Substitutions in a nanobody modelled against a bacterial CoA-binding domain-containing protein

The target was a CoA-binding domain-containing protein from an unclassified bacterium: MTAQDILRTKKTFAVVGATPDPWKYGYEVLATLIEAGYTVLPINPKYPEIEGIRCYASLADLPQKPEVVISALAPANTERVVEKVQELGIELLWMPPGCWSEEAVKKCEAIGQPFIYDVCPIGTLKMMQRGSEQK

Starting nanobody, numbered sequentially along the chain: QVKLQQSGGGLVQPGGSLRLSCAASESIIFTQISGWYRQAPGNQRELVATILILGGTKYADSVKGRFTISRDNAKNTVYLQMNNLEPGDTAVYYCNLLRRSAFGGPEEYWGQGTQVTVSS

Predicted starting complex, target first:
């Protein structure tokens, strides 16, 4: 399943490492996917909300199970998310550029967690919109 | 290269209202910060208002309660509603879009400027 296929077929996302800082990747992913029309649940224990959107302390606290979890965390922190995602039965873990390590990928493989890595969801959205506009 | 086209300025009496528009050539859902600046003759350009993708706003103290920044993603347009205008609001107004580049640094785009004149 490609990044485009995921964005065309999945509707509910969670972003681990969401943040209120507009220059951080976690804000960019959260905000852009929301404005593109997806349901996106932000996760960061530091913040009770981000610009009026309720933010959850952990994946286990979510009011609904997302189809996809996107890690906007540094590689070492993403490694800690892999087991939680699998334990909760999340269909797909998405680890964008800068948010994955070989250790995180090996862990996904070892425990059978479906994943995609090293592809940016925002860059994929940009390409999808440009292709649509040119047709 | 995002192109910005401004409209909506003009001459108005004190207490009047104007709405400025800034239409972008590309989708604004990828724009982290949208803003309005103004520059009066003899002064430095100053920030008037900003709006984030998710709708968070900030205003200069001199315009709070009178000006409202907003955006319409479907029209790729940022607005500045200016109410209860004062002679001190006379300036050229510029819209500005800040995007996060593929390399993480800021990309900055400016509109051409729109004159607003408040006089009796």
């Amino acid at each position: 399943m490609t990044a485009q296929d995921i964005l065309r077929t999945k509707k509910t996302f969670a972003v681990v490492g969401a943040t209120p800082d507009p220059w951080k990747y976690g804000y960019e992913v959260l905000a852009t996917l929301i404005e593109a029309g997806y349901t996106v649940l932000p996760i960061n224990p530091k913040y009770p909300e981000i610009e009026g959107i309720r933010c959850y302390a952990s994946l286990a606290d979510l009011p609904q199970k997302p189809e996809v979890v996107i890690s906007a965390l540094a590689p070492a922190n993403t490694e800690r998310v892999v087991e939680k995602v699998q334990e909760l039965g999340i269909e797909l873990l998405w680890m964008p550029p800068g948010c994955w390590s070989e250790e995180a990928v090996k862990k996904c493989e070892a425990i059978g967690q479906p994943f995609i890595y090293d592809v940016c969801p925002i860059g994929t959205l940009k390409m999808m919109q440009r292709g649509s506009e040119q047709k | 290269q995002v192109k910005l086209q401004q409209s909506g300025g003009g001459l108005v009496q004190p207490g009047g209202s104007l709405r400025l528009s800034c239409a972008a050539s590309e989708s604004i859902i990828f724009t982290q910060i949208s803003g309005w600046y103004r520059q009066a003759p003899g002064n430095q350009r100053e920030l008037v208002a900003t709006i984030l993708i998710l709708g968070g706003t900030k205003y200069a103290d001199s315009v709070k309660g009178r000006f409202t920044i907003s955006r319409d993603n479907a029209k790729n347009t940022v607005y500045l509603q200016m109410n209860n205008l004062e002679p001190g609001d006379t300036a050229v107004y510029y819209c500005n879009l800040l995007r996060r580049s593929a390399f993480g640094g800021p990309e900055e785009y400016w509109g051409q400027g729109t004159q607003v004149t408040v006089s009796s």

All structures and binding effects described here were computed, and none was measured.

Round 1 introduced L54Q and R100K into the starting nanobody. In CDR2, L54 had packed against target Y27, A31, I34, E51 and I53, with a backbone hydrogen bond to Y27. In CDR3, R100 had contacted target Y25, formed a salt bridge with E28 and hydrogen-bonded to the W23 backbone. The pair was predicted to destabilize the complex severely, and no reliable pose emerged. Glutamine may have been too polar for the leucine's site, while lysine keeps arginine's charge but offers fewer hydrogen bonds.

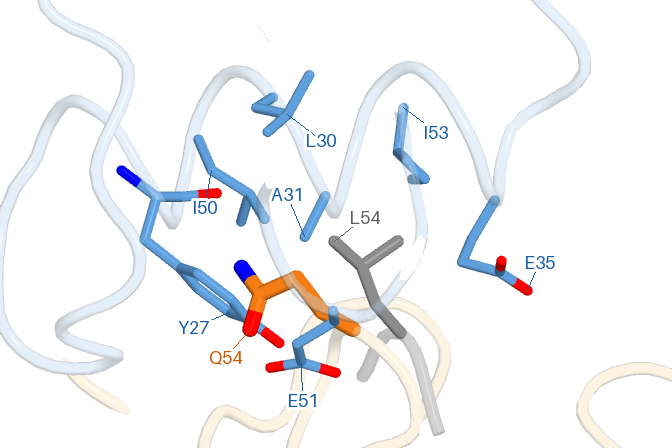
L54Q laid onto the earlier pose near target Y27, A31 and I53, with the old side chain gray, the new one orange and target residues blue. Here and below, any dashes link polar atoms that lie close in one sampled model; the discussion ignores those that don't recur across predictions.

Round 2 combined E26R and I33Y in CDR1. E26 had only grazed target R130, whereas I33 had rested on target P22 and W23. The variant was predicted to bind much worse and could not be placed with confidence. Tyrosine may have been too bulky at 33, and the new arginine could have been repelled by target R130.

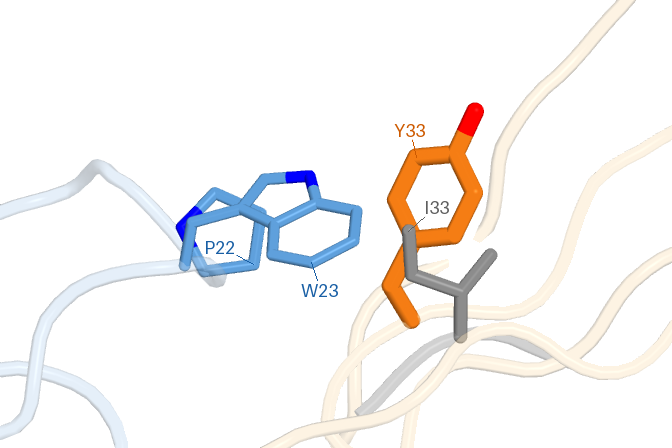
I33Y beside target P22 and W23.

Round 3 paired F30H with L54M. F30, in CDR1, had lain against the helical target residues T32, I122, L125, K126 and Q129, and L54 had occupied the site around target A31 and I34. Binding was predicted to be greatly impaired, with the pose left uncertain. Histidine is smaller and more polar than phenylalanine, and methionine lacks leucine's branching, so either might have fitted its hydrophobic contacts poorly.

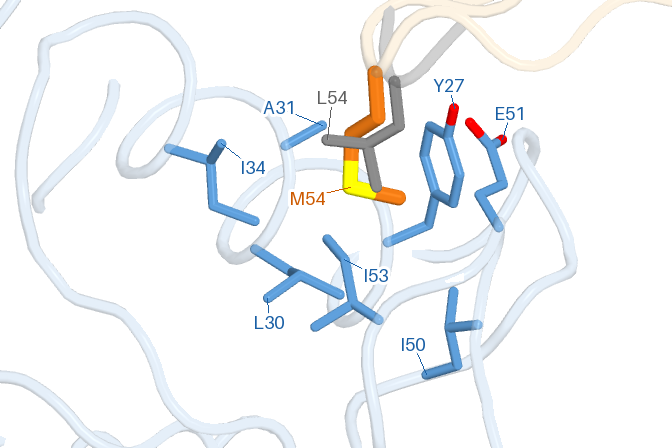
L54M among target Y27, A31, I34 and I53.

Round 4 tested Q32H in CDR1 and L98Q in CDR3, where both original residues had touched target W23. The result was far inferior by the score. The pose shifted, leaving H32 just within reach of target K126, although Q98 still met W23. New contacts, including a salt bridge from binder R99 to target E28, came with the loss of I29 packing on target E35 and A36 and of F30 packing on target I122. Disturbed hydrophobic contacts in CDR1 may have outweighed the gains.

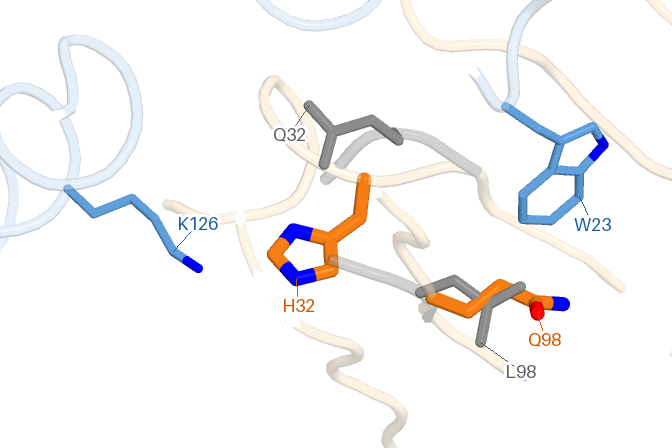
Q32H and L98Q with target W23 and K126, the old binder laid onto the new pose.

Round 5 made I53R and G56S in CDR2. Binder I53 had packed against target Y27, A31 and E35, and the G56 backbone had hydrogen-bonded to target E51. Together the substitutions were predicted to be harmful. R53 kept the packing and added a hydrogen bond to target T32 and a salt bridge with E35, while S56 kept the backbone bond and packed on E51. However, binder I29 lost target A36, and F30 lost target T32 and I122. The added polar bonds apparently did not repay that loss.

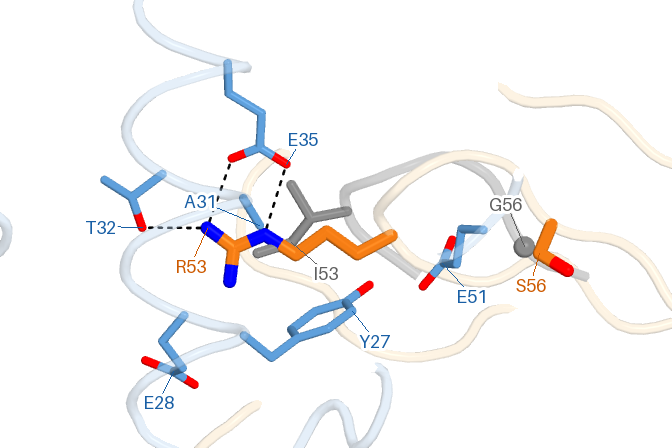
I53R and G56S with target Y27, A31, T32, E35 and E51.

Round 6 brought I29V and L52V. In CDR1, I29 had contacted target T32, E35 and A36, with a backbone hydrogen bond to T32. In CDR2, L52 had touched target P22 and E51. The variant was predicted to bind much worse. V29 barely reached E35, and V52 lay against P22 and Y27. Binder Q32 gained a hydrogen bond to target E28, but F30 again lost target I122. Shortening residue 29 plausibly loosened CDR1, although valine at 52 may have contributed.

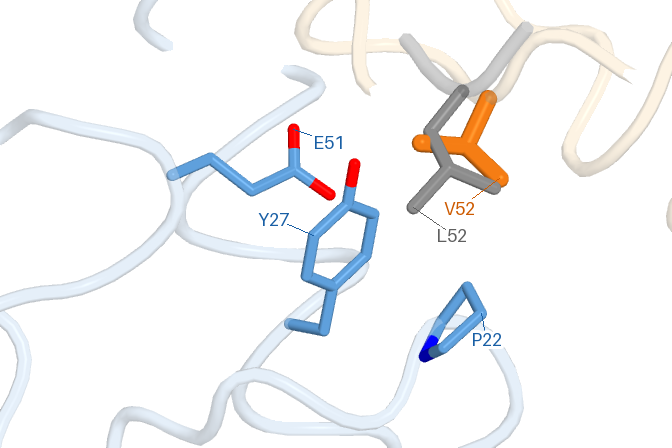
L52V near target P22, Y27 and E51.

In round 7, L52K and R100S replaced the leucine beside target P22 and E51 and the arginine engaging target W23, Y25 and E28. This was predicted to impair binding. K52 preserved the packing and formed a salt bridge with E51, but S100 hardly touched W23 or E28. The new ion pair probably could not make up for the arginine's combined packing, hydrogen bonding and charge.

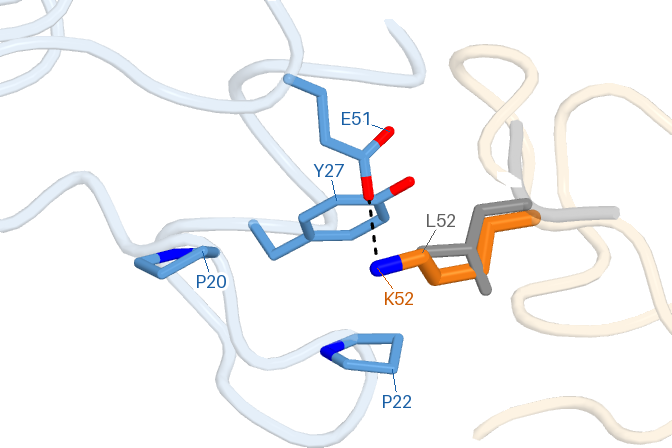
L52K near target P22, Y27 and E51.

Round 8 applied Q32E and L54Y. Q32 had leaned on target W23, and L54 had sat among target Y27, A31, I34, E51 and I53. Strong destabilization of the complex was predicted, and no dependable pose was found. Tyrosine may have overfilled the leucine's site, and glutamate at 32 would have brought negative charge toward a surface already carrying target E28.

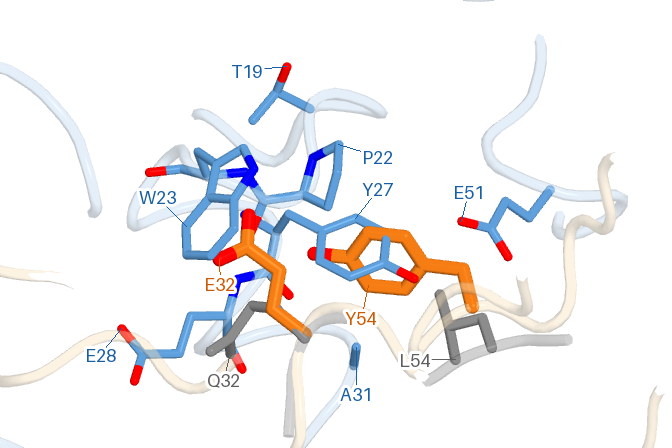
L54Y and Q32E laid onto the earlier pose near target W23, Y27, E28 and A31.

Round 9 changed CDR1 through T31I and I33V. T31 had made no consistent target contact, while I33 had packed on target P22 and W23. The variant was predicted to bind better and replaced the starting nanobody as the current lead. I31 also lacked a steady contact, and V33 retained W23 without P22 in this model. The contacts did not explain the gain, though an effect on loop shape was possible.

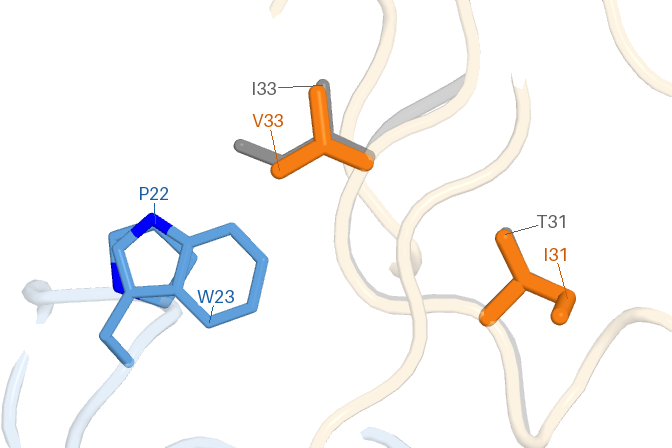
I33V and T31I with target P22 and W23.

Round 10 added S27V, F30Y and G55D to the current lead. S27 in CDR1 and G55 in CDR2 had only brushed target Q129 and E51, respectively, while F30 had packed against target I122, L125 and their neighbours. The set was predicted to be very harmful and gave no trustworthy pose. Like histidine earlier, tyrosine may have put a polar group into a hydrophobic contact, and D55 could have been repelled by target E51.

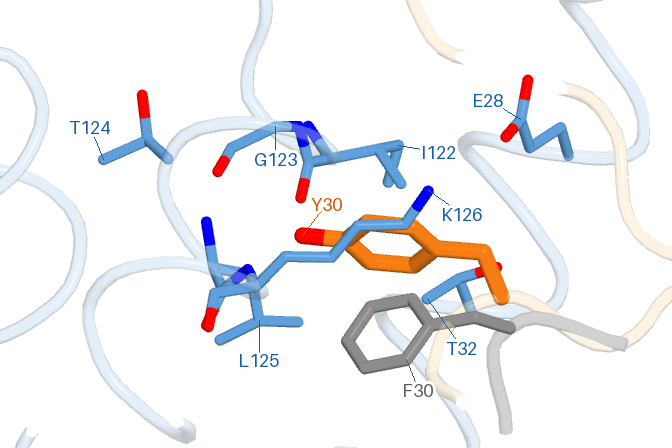
F30Y laid onto the earlier pose near target T32, I122, L125 and K126.

Round 11 combined L54R, at the leucine lodged between target Y27 and I34, with G56E, at the glycine whose backbone bonded to target E51. By the score, the variant was far inferior to the current lead, and its placement was unresolved. Burying arginine in a largely nonpolar site would be costly, as would setting a glutamate next to target E51.

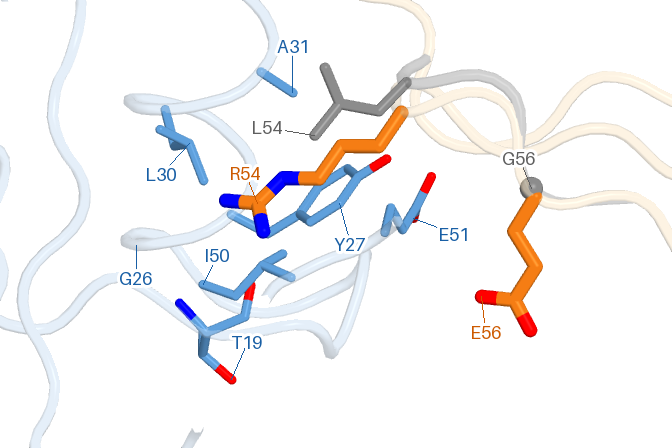
L54R and G56E laid onto the earlier pose near target Y27, A31 and E51.

Round 12 took L54R with R100K, altering the leucine against target Y27, A31 and I34 and the arginine paired with target E28. Much worse binding was predicted, again without a reliable pose. The result suggested that G56E had not been needed for the previous loss, but the effects of R54 and K100 could not be separated.

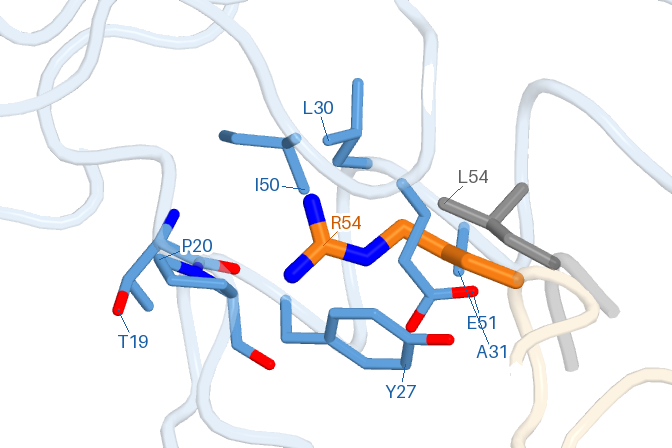
L54R laid onto the earlier pose near target Y27, A31 and E51.

Round 13 comprised I29T, V33Y and L98T. I29 had contacted target T32, E35 and A36, and both V33 and L98 had rested on target W23. These were predicted to destabilize the complex greatly, and no pose could be assigned with confidence. Threonine shortened residue 29, as valine had, and tyrosine may again have crowded position 33. The part played by T98 was unclear.

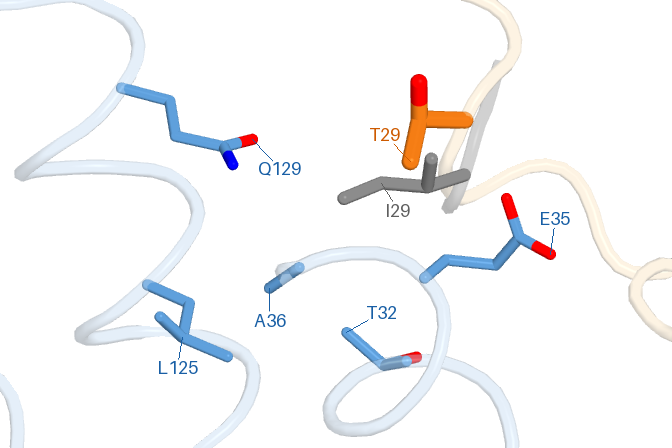
I29T near target T32, E35 and A36.

Round 14 introduced L52T and L98R. L52 had packed on target P22 and E51, and L98 on target W23. The pair was predicted to improve binding and was carried into the current lead. T52 kept its packing and added hydrogen bonds to target Y27 and E51, which the similarly sized valine's side chain could not make. R98 stayed on W23, where its long, positively charged side chain may have suited the aromatic ring. Elsewhere in the binder, R100 gained contact with target K24 and R99 was no longer near the like-charged target R130, although G56 lost its backbone bond to E51. Either substitution could have supplied the benefit.

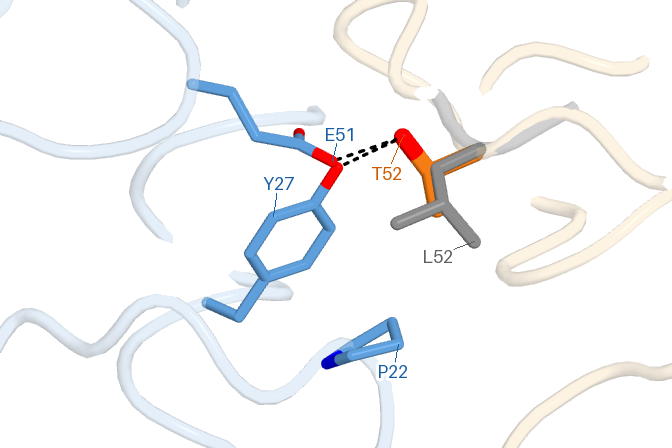
L52T with target P22, Y27 and E51.

Round 15 made I53L, G56V and the CDR3 substitution P106I. Binder I53 had contacted target Y27, A31 and E35, G56 now scarcely touched target E51, and P106 had lain on target W23. The variant was superior by the score and became the current lead. L53 exchanged Y27 for T32, V56 packed against E51, and I106 remained on W23. Binder Q32 gained contact with target Y27, while T52 lost its hydrogen bond to Y27 and its packing on P22. A closer nonpolar fit was a plausible explanation, though no substitution was tested alone.

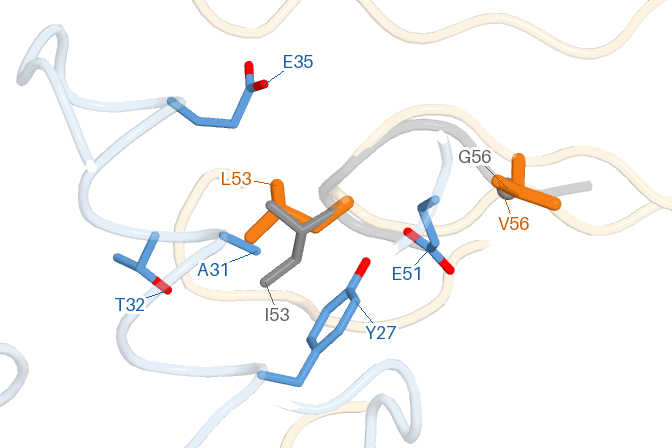
I53L and G56V with target Y27, A31, T32, E35 and E51.

Round 16 tested L53G and L54D. L53 had covered target A31, T32 and E35, and L54 had still occupied its site beside target Y27 and I34. The substitutions were predicted to impair binding severely and left no credible pose. They removed adjacent hydrophobic side chains and probably placed a negative charge close to target E51.

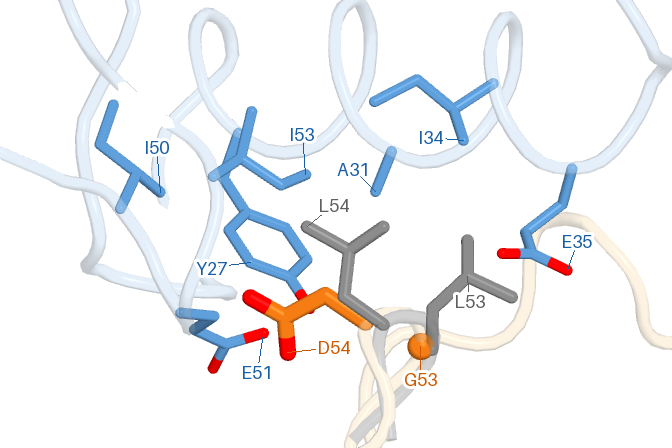
L54D and L53G laid onto the earlier pose near target Y27, A31, I34 and E51.

The best design was that of round 15, carrying T31I, I33V, L52T, I53L, G56V, L98R and P106I. It was predicted to bind far better than the starting nanobody, with a confidently modelled interface.

Final sequence: QVKLQQSGGGLVQPGGSLRLSCAASESIIFIQVSGWYRQAPGNQRELVATITLLGVTKYADSVKGRFTISRDNAKNTVYLQMNNLEPGDTAVYYCNLRRRSAFGGIEEYWGQGTQVTVSS

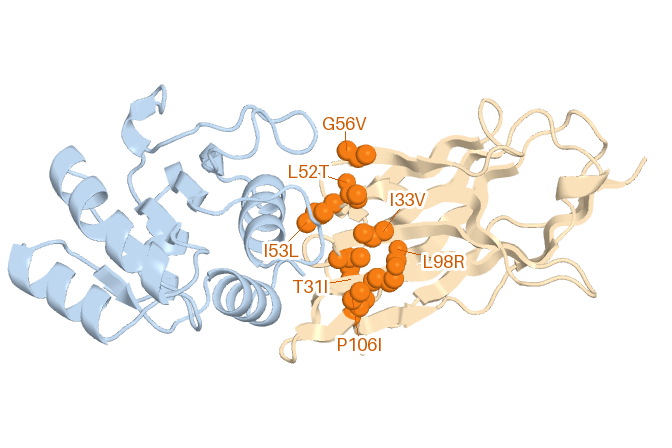
The final complex, with the target pale blue, the binder pale orange and side chains differing from the start shown as orange spheres.

Overall, the predictions favored a binder that kept L54 in the site formed by target Y27, A31, I34, E51 and I53, F30 against target I122 and L125, and I29 against target T32, E35 and A36. They also favored R100, which joined target E28 to the W23 region. Every variant altering one of these positions was predicted to bind worse, even with conservative replacements, although each also carried other substitutions.

Around these anchors, the predictions favored aliphatic side chains at binder 53 and 56 and a small hydrogen-bonding threonine at 52, facing target E51. Target W23 was best accommodated by Q32, a compact V33, R98 and I106, while binder N73 hydrogen-bonded to target E35. The models argued against tyrosine at 33, a shorter residue at 29, polar rings at 30, acidic residues near target E51, and new salt bridges obtained at the expense of existing packing.